Designing a minibinder against hemerythrin

The target is hemerythrin from Gammaproteobacteria: MSALTWPLPPGTNAEEAQMAQNAPTPREPHPPRLLRHEDLPRVALAEMNAVHEDEIDMLNELLVLLPQTGTYAEARHALDHRLQALLEHLRTHFSSEEELMRRYGFPVYPIHKGEHDRVRAELEQIIADWQTDGDLSALRHYLYEVFPAWMFQHIASMDRVTALFLAEATQSRG

The starting binder is: DEDEDEEDEDDAERELREQFKKALRLFDRDEIRRMLEEEKEILENSGENRPPPKRIIEFLEKLLEILEEDEEDDD

In silico complex, binder last:
């Protein structure tokens, strides 16, 4: 029973939760538009397309919660949970693609992995800054603009080329 | 029987090399060059407001370099 040391540090989530509960006015000047599966670039591997659809669904859940977070404590808890789920999804997705690229000798694996490493670290930092500073504006900007733009461009370029290679490589082996 | 052993290893290595070359030939080099030119135009036109991913350009340039080296080794 050593949980007492961690749950009680001063300046923790209790103060943030109280501020969120005391916020009187929701901030809704521009509701987010949800992302559509039909707008996703498609690649040659069905399993990658399915993972990309899952990413859209996870991001859309966040886009629904972000306008509510400054107002309701329940929305804050749900937001934090879904942010961690998105990060774990990316970790798993990136690792799976990187394993396939290594297994089949994809020629530009180091550059593709480097982009995965950059974005994973970026999302980790955005989540850490949100948890430390509570800057909802920065978090919204990243999730509304930066991450979706990267995701679509990455899928249309690096993933498209990689999936074509992997589809042929797995098909030739058997 | 050394020829038999070497022939077996050469056949396996040849098959693996041919499978690798087949995968590389999936890439239409003209299409990759067009993608690269599009990314370079985006970079040139974007300014600082919407930087294109520099790593996509690096990725495509390295891929083209590898594809061209493999083509030269196909004597």
């Amino acid at each position: 029973m050593s949980a007492l040391t961690w749950p009680l540090p001063p300046g923790t989530n209790a103060e943030e939760a109280q501020m969120a509960q005391n916020a009187p006015t929701p901030r809704e000047p521009h509701p987010p538009r949800l992302l559509r599966h039909e707008d996703l670039p498609r690649v040659a591997l069905a399993e990658m397309n399915a993972v990309h659809e899952d990413e859209i669904d996870m991001l859309n859940e966040l886009l629904v919660l972000l306008p509510q977070t400054g107002t309701y404590a329940e929305a804050r808890h749900a937001l934090d949970h879904r942010l961690q789920a998105l990060l774990e999804h990316l970790r798993t997705h990136f690792s799976s693609e990187e394993e396939l690229m290594r297994r089949y000798g994809f020629p530009v694996y180091p550059i593709h992995k480097g982009e995965h490493d950059r974005v994973r670290a970026e999302l980790e930092q955005i989540i850490a800054d949100w948890q430390t500073d509570g800057d909802l504006s920065a978090l919204r900007h990243y999730l509304y603009e930066v991450f979706p733009a990267w995701m679509f461009q990455h899928i249309a370029s690096m993933d498209r080329v990689t999936a074509l290679f992997l589809a042929e490589a797995t098909q030739s082996r058997g | 029987d050394e020829d038999e052993d070497e022939e077996d290893e050469d056949d396996a290595e040849r098959e693996l090399r041919e499978q690798f070359k087949k995968a590389l030939r999936l890439f239409d080099r003209d299409e990759i060059r067009r993608m690269l030119e599009e990314e370079k135009e985006i970079l040139e036109n974007s300014g600082e407001n919407r930087p294109p991913p520099k790593r996509i350009i690096e990725f495509l340039e390295k891929l083209l370099e590898i594809l061209e080296e493999d083509e030269e080794d196909d004597d």

All structures and binding outcomes here are computer predictions, not laboratory measurements.

1. Problem: Is the candidate with Q19→S, F20→H and L63→D predicted to outperform the starting binder? Solution: No, it underperforms badly, with no reliable pose. Binder Q19 and F20 make little target contact, but L63 rests against target V108. A charge on that nonpolar spot is a plausible cause, though the edits are not separated.

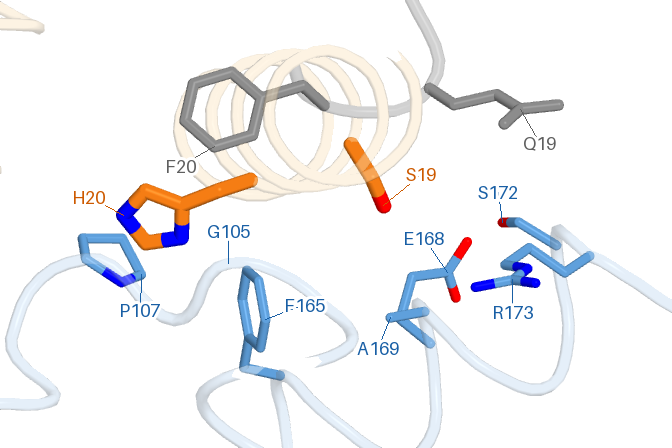
F20→H and Q19→S near target G105, F165 and S172, with old side chains gray, new ones orange and target residues blue. Here and below, any dashes link polar atoms that lie close in one sampled model; the description keeps to bonds found in a majority of the models.

2. Problem: Is P52→Q predicted to improve on the incumbent, still the starting binder? Solution: Yes, greatly. Proline, in binder helix 3, only grazes target Q153. Glutamine lies against target W150 and Q153 and hydrogen-bonds to the W150 backbone, which proline's side chain cannot do. That polar anchor probably explains the gain, and this candidate becomes the incumbent.

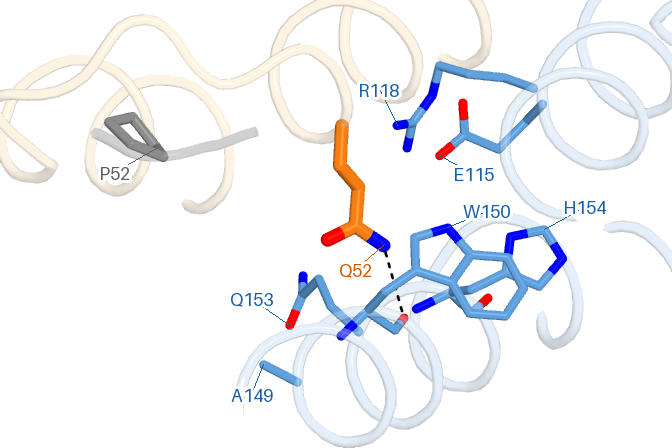
P52→Q beside target W150 and Q153.

3. Problem: If only a predicted gain in binding counts, does F27→Y with Q52→T and E58→R qualify? Solution: It doesn't; binding is about flat. In the binder, Y27 adds a hydrogen bond to the target V161 backbone but loses target F165. T52 trades the W150 bond for hydrogen bonds to target E115 and R118, while R58 loosens contact with target I111. Gains and losses may cancel.

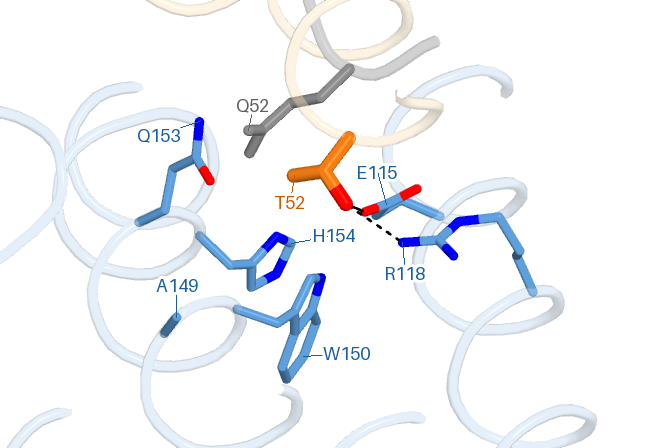
Q52→T among target E115, R118, W150 and Q153.

4. Problem: What do E39→A, K40→R and P51→E do to predicted binding? Solution: They leave it essentially unchanged. In binder helix 2, A39 gives up a hydrogen bond to target Q153, and position 40 has no lasting contact either way. Binder E51 leans on target R118 as proline does, forming no salt bridge despite the opposite charges.

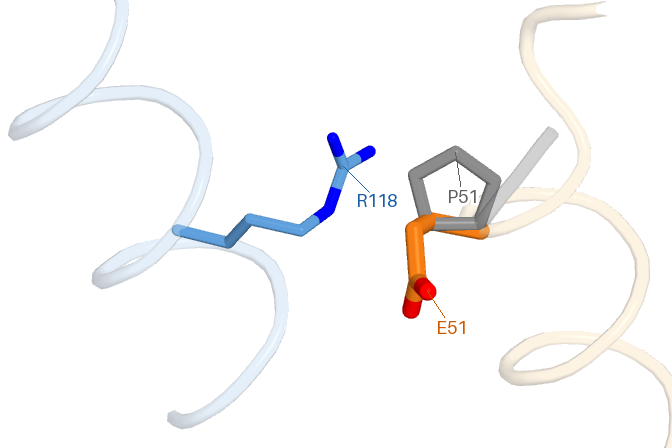
P51→E beside target R118.

5. Problem: Does the candidate with F20→I, I42→K and F59→A outperform the incumbent in the model? Solution: No, it falls far behind and finds no dependable pose. Binder F20 touches target P107 and F165, and I42 only brushes target Q153. Binder F59, however, nestles among target F106, V108, I111, H112, M158 and V161. Alanine cannot fill that largely hydrophobic pocket, making it the leading suspect.

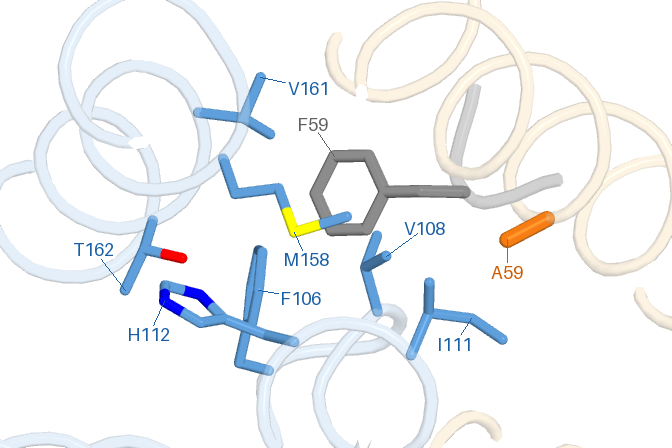
F59→A among target F106, V108, I111, H112, M158 and V161.

6. Problem: Is Q52→L expected to be an improvement? Solution: No, a step backward. Leucine still sits against target W150 and Q153 and also reaches E115, but its side chain cannot hydrogen-bond. This single edit suggests that the site rewards a polar group beyond simple packing.

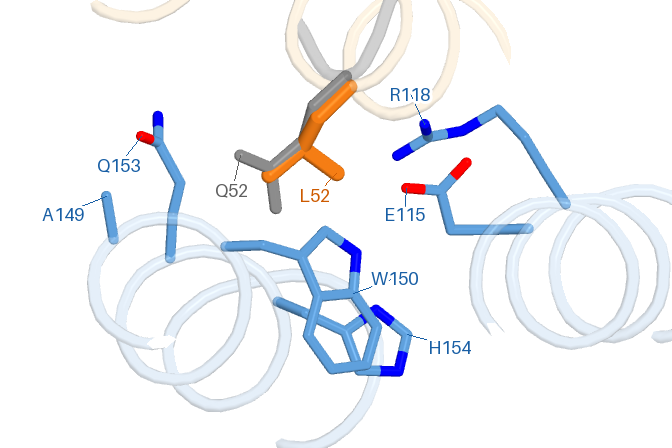
Q52→L beside target E115, W150 and Q153.

7. Problem: Does D11→P qualify as a predicted gain? Solution: It doesn't; binding stays about level. Neither residue makes a lasting target contact from this position in binder helix 1. Proline often disrupts helices, but it seems tolerated this far from the interface.

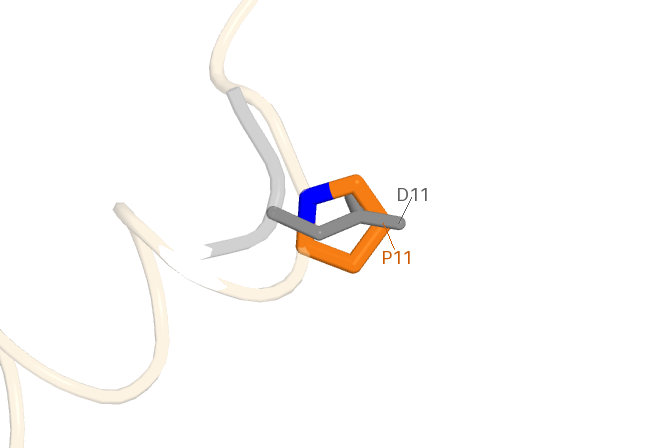
D11→P, with no target residue close enough to draw.

8. Problem: How do E58→D, L63→Q and I66→V affect modelled binding? Solution: They impair it severely, leaving no trustworthy pose. In the incumbent, helix 3 sets E58 against target I111, L63 against V108 and V161, and I66 against P107. Shorter or more polar side chains probably cover this nonpolar strip poorly. As in candidate 1, a polar residue at binder 63 accompanies the loss, but is not tested alone.

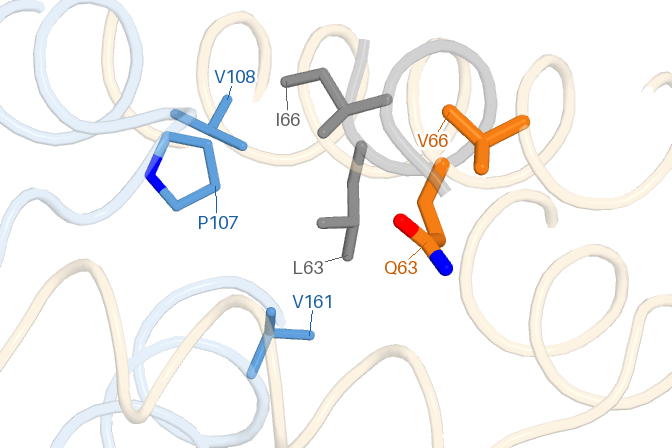
L63→Q and I66→V near target P107, V108 and V161.

9. Problem: Is the candidate with L16→A, F20→I and E39→A predicted to outperform the incumbent? Solution: Yes, it outperforms and becomes the new incumbent. Binder A16 releases target Y104, and A39 drops the hydrogen bond to target Q153. Binder I20 keeps target F165 and exchanges P107 for G105. Meanwhile binder L24 settles against target P107 and F165, and binder K22 forms a salt bridge with target E168. Helix 1 may seat better with smaller side chains, though no single edit can take the credit.

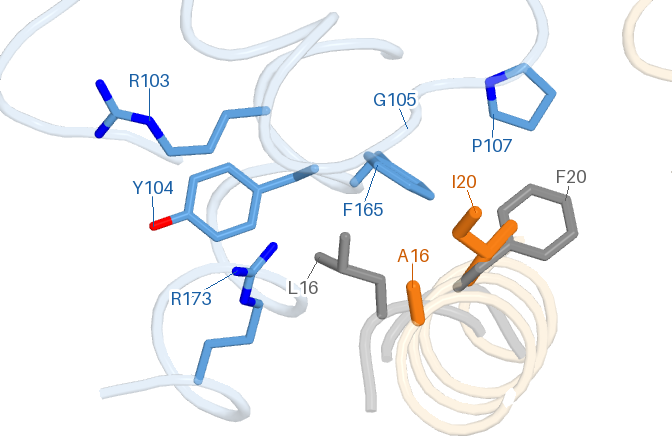
F20→I and L16→A near target Y104, G105, P107 and F165.

10. Problem: Does the model find K22→R an improvement? Solution: No, the two are roughly equal. The binder's salt bridge to target E168 disappears, and the arginine sits near the similarly charged target R173. Both changes sound costly, so the level result suggests that this bridge contributes little.

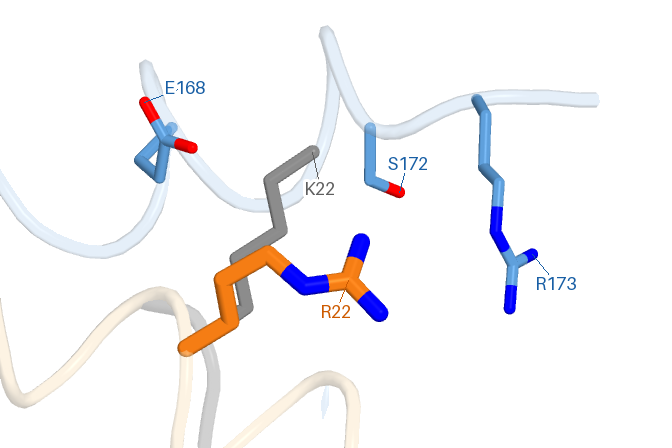
K22→R near target E168 and R173.

11. Problem: Does F27→Y with E31→M and R55→G qualify as a computed gain? Solution: It doesn't; binding drops sharply and the pose shifts. Binder positions 31 and 55 lose their salt bridges to target R160 and E115, respectively. M31 moves onto target F165 and E168, and G55 barely reaches target I111. Binder Y27 leaves target V161 and L164 and hydrogen-bonds to the Y104 backbone. Since candidate 3 tolerates Y27, the lost charge pairs are likelier causes.

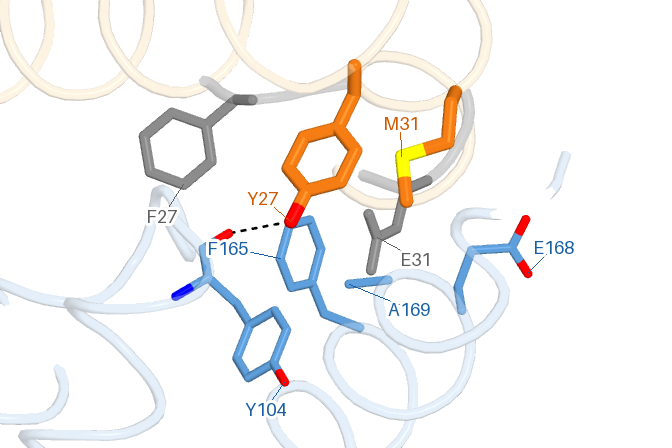
F27→Y and E31→M near target Y104, F165, E168 and A169.

12. Problem: What does E31→Y do to predicted binding? Solution: It impairs it. Glutamate in binder helix 2 pairs with target R160, whereas uncharged tyrosine only skims it. The bridge from binder K22 to target E168 also goes, but candidate 10 loses that without harm, so the R160 pairing probably matters more.

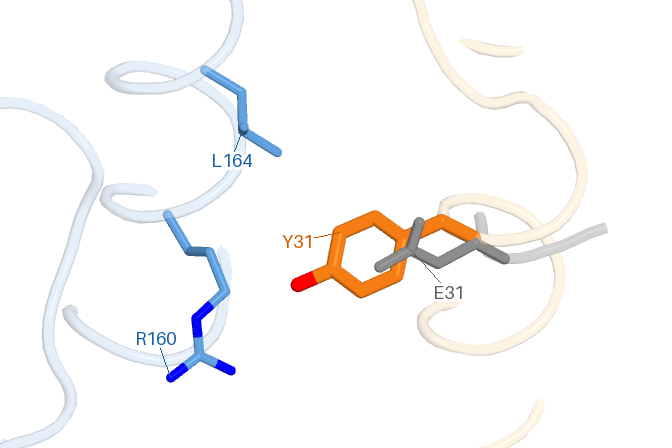
E31→Y beside target R160 and L164.

13. Problem: Is the L60→G candidate expected to outperform the incumbent? Solution: No, it underperforms. Binder L60 only grazes target V161, so losing that contact explains little. Binder L24 also loses target F165, and binder L63 loses target V108. Glycine may loosen helix 3 or remove internal packing that supports these contacts.

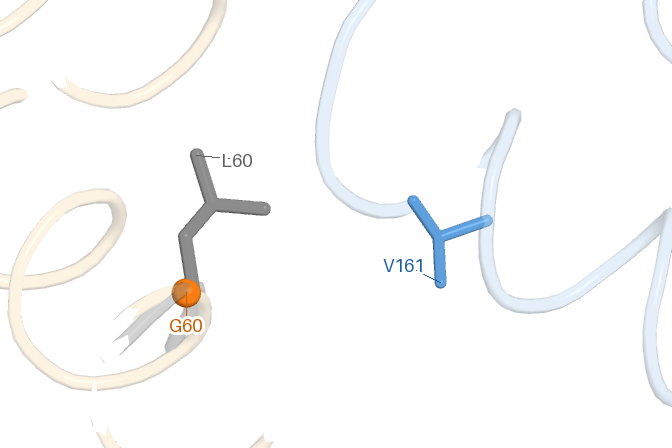
L60→G near target V161.

14. Problem: Are K22→R, F27→R and F59→I together a predicted improvement? Solution: No, a large step backward, with no credible pose. R22 alone is neutral, which points to the other two edits. Binder R27 puts a charge in place of a ring that covers target V161, L164 and F165. Binder I59 stays hydrophobic, but is smaller and differently shaped, and may underfill the pocket.

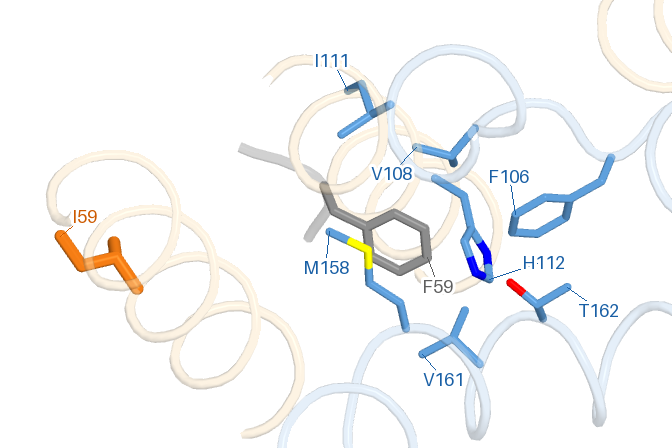
F59→I among target F106, V108, I111, H112, M158 and V161.

15. Problem: Does E31→Y with R55→K and I66→H qualify as a modelled gain? Solution: It doesn't; binding falls steeply and the binder adopts a different pose. Binder Y31 leaves target R160 for E168. Binder K55, though still positive, loses target G114 and E115, and binder H66 loses target P107. Y31 is already harmful alone, and the other edits probably deepen the loss.

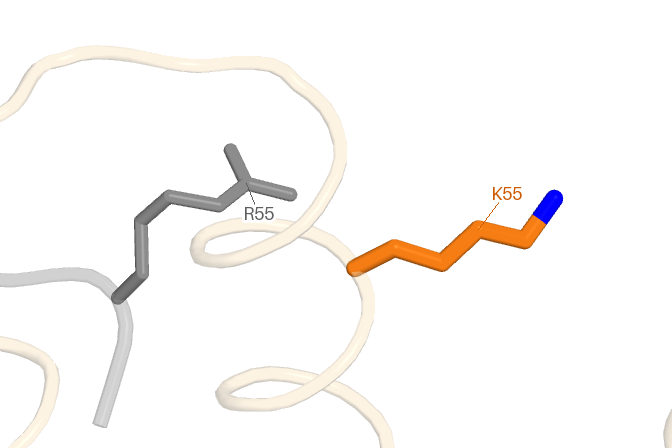
R55→K, with no target residue close enough to draw.

16. Problem: What do A23→G, P51→Y and E58→D do to expected binding? Solution: They leave it much the same. Binder G23 loosens contact with target F165 and E168, while binder D58 keeps target I111. Binder Y51 leaves target R118 to lie across A149, W150 and Q153, and binder Q52 loses its W150 hydrogen bond. The ring's packing, plus a new backbone hydrogen bond from binder N49 to target H141, may compensate.

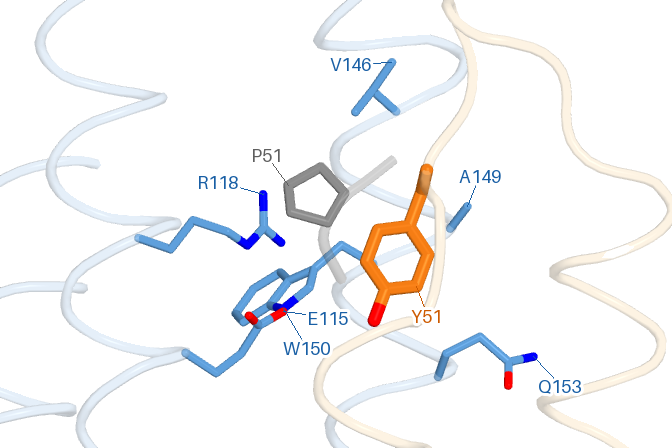
P51→Y beside target A149, W150 and Q153.

17. Problem: Is the candidate with Q19→E, Q52→I and E58→F predicted to outperform the incumbent? Solution: No, it underperforms by a wide margin. Binder E19 draws closer to target S172, and binder F58 keeps target I111. Binder I52 retains target W150 and Q153 but loses the hydrogen bond, and binder P51 slips off target R118. This echoes Q52→L, though the contacts do not fully explain so large a drop.

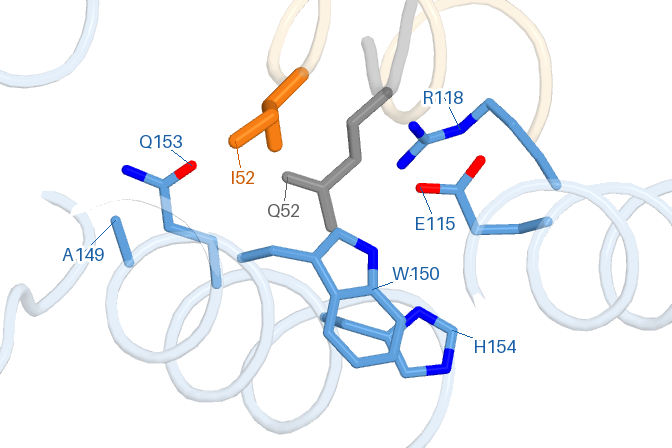
Q52→I beside target W150 and Q153.

The best design is candidate 9, which carries P52→Q, L16→A, F20→I and E39→A and is predicted to bind far better than the start: DEDEDEEDEDDAEREAREQIKKALRLFDRDEIRRMLEEAKEILENSGENRPQPKRIIEFLEKLLEILEEDEEDDD

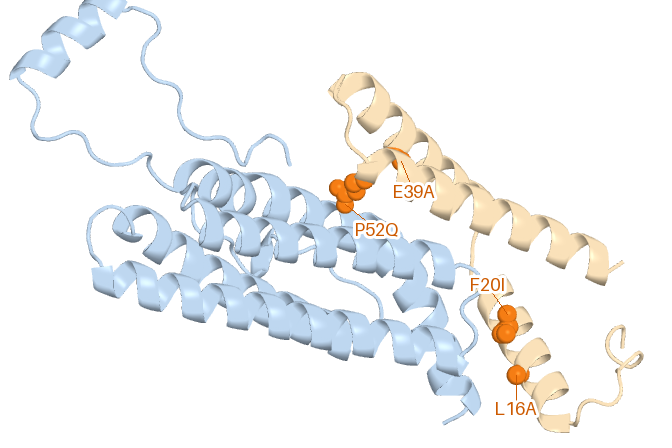
The final complex, with the target pale blue, the binder pale orange and side chains that differ from the start shown as orange spheres.

What does this target want from a binder? The predictions favor a hydrophobic center, with binder F59 filling the pocket lined by target F106, V108, I111, H112, M158 and V161. Nonpolar binder residues surround it: L63 on target V108, I66 on P107, I20 and L24 on F165, and F27 across V161, L164 and F165. Much of this evidence comes from combined edits, so individual contributions remain uncertain.

At the edges, the predictions favor specific polar partners. Binder 52 does best with a hydrogen-bonding side chain, such as glutamine reaching the target W150 backbone. Binder 31 prefers an acid facing target R160 and, less certainly, binder 55 prefers arginine facing target E115. Binder positions 11, 22, 40 and 51 appear more forgiving. The changes to avoid are a smaller residue at binder 59, a polar one at 63, a charge at 27, a purely hydrophobic side chain at 52, glycine at 60, and loss of the salt bridges at 31 and 55.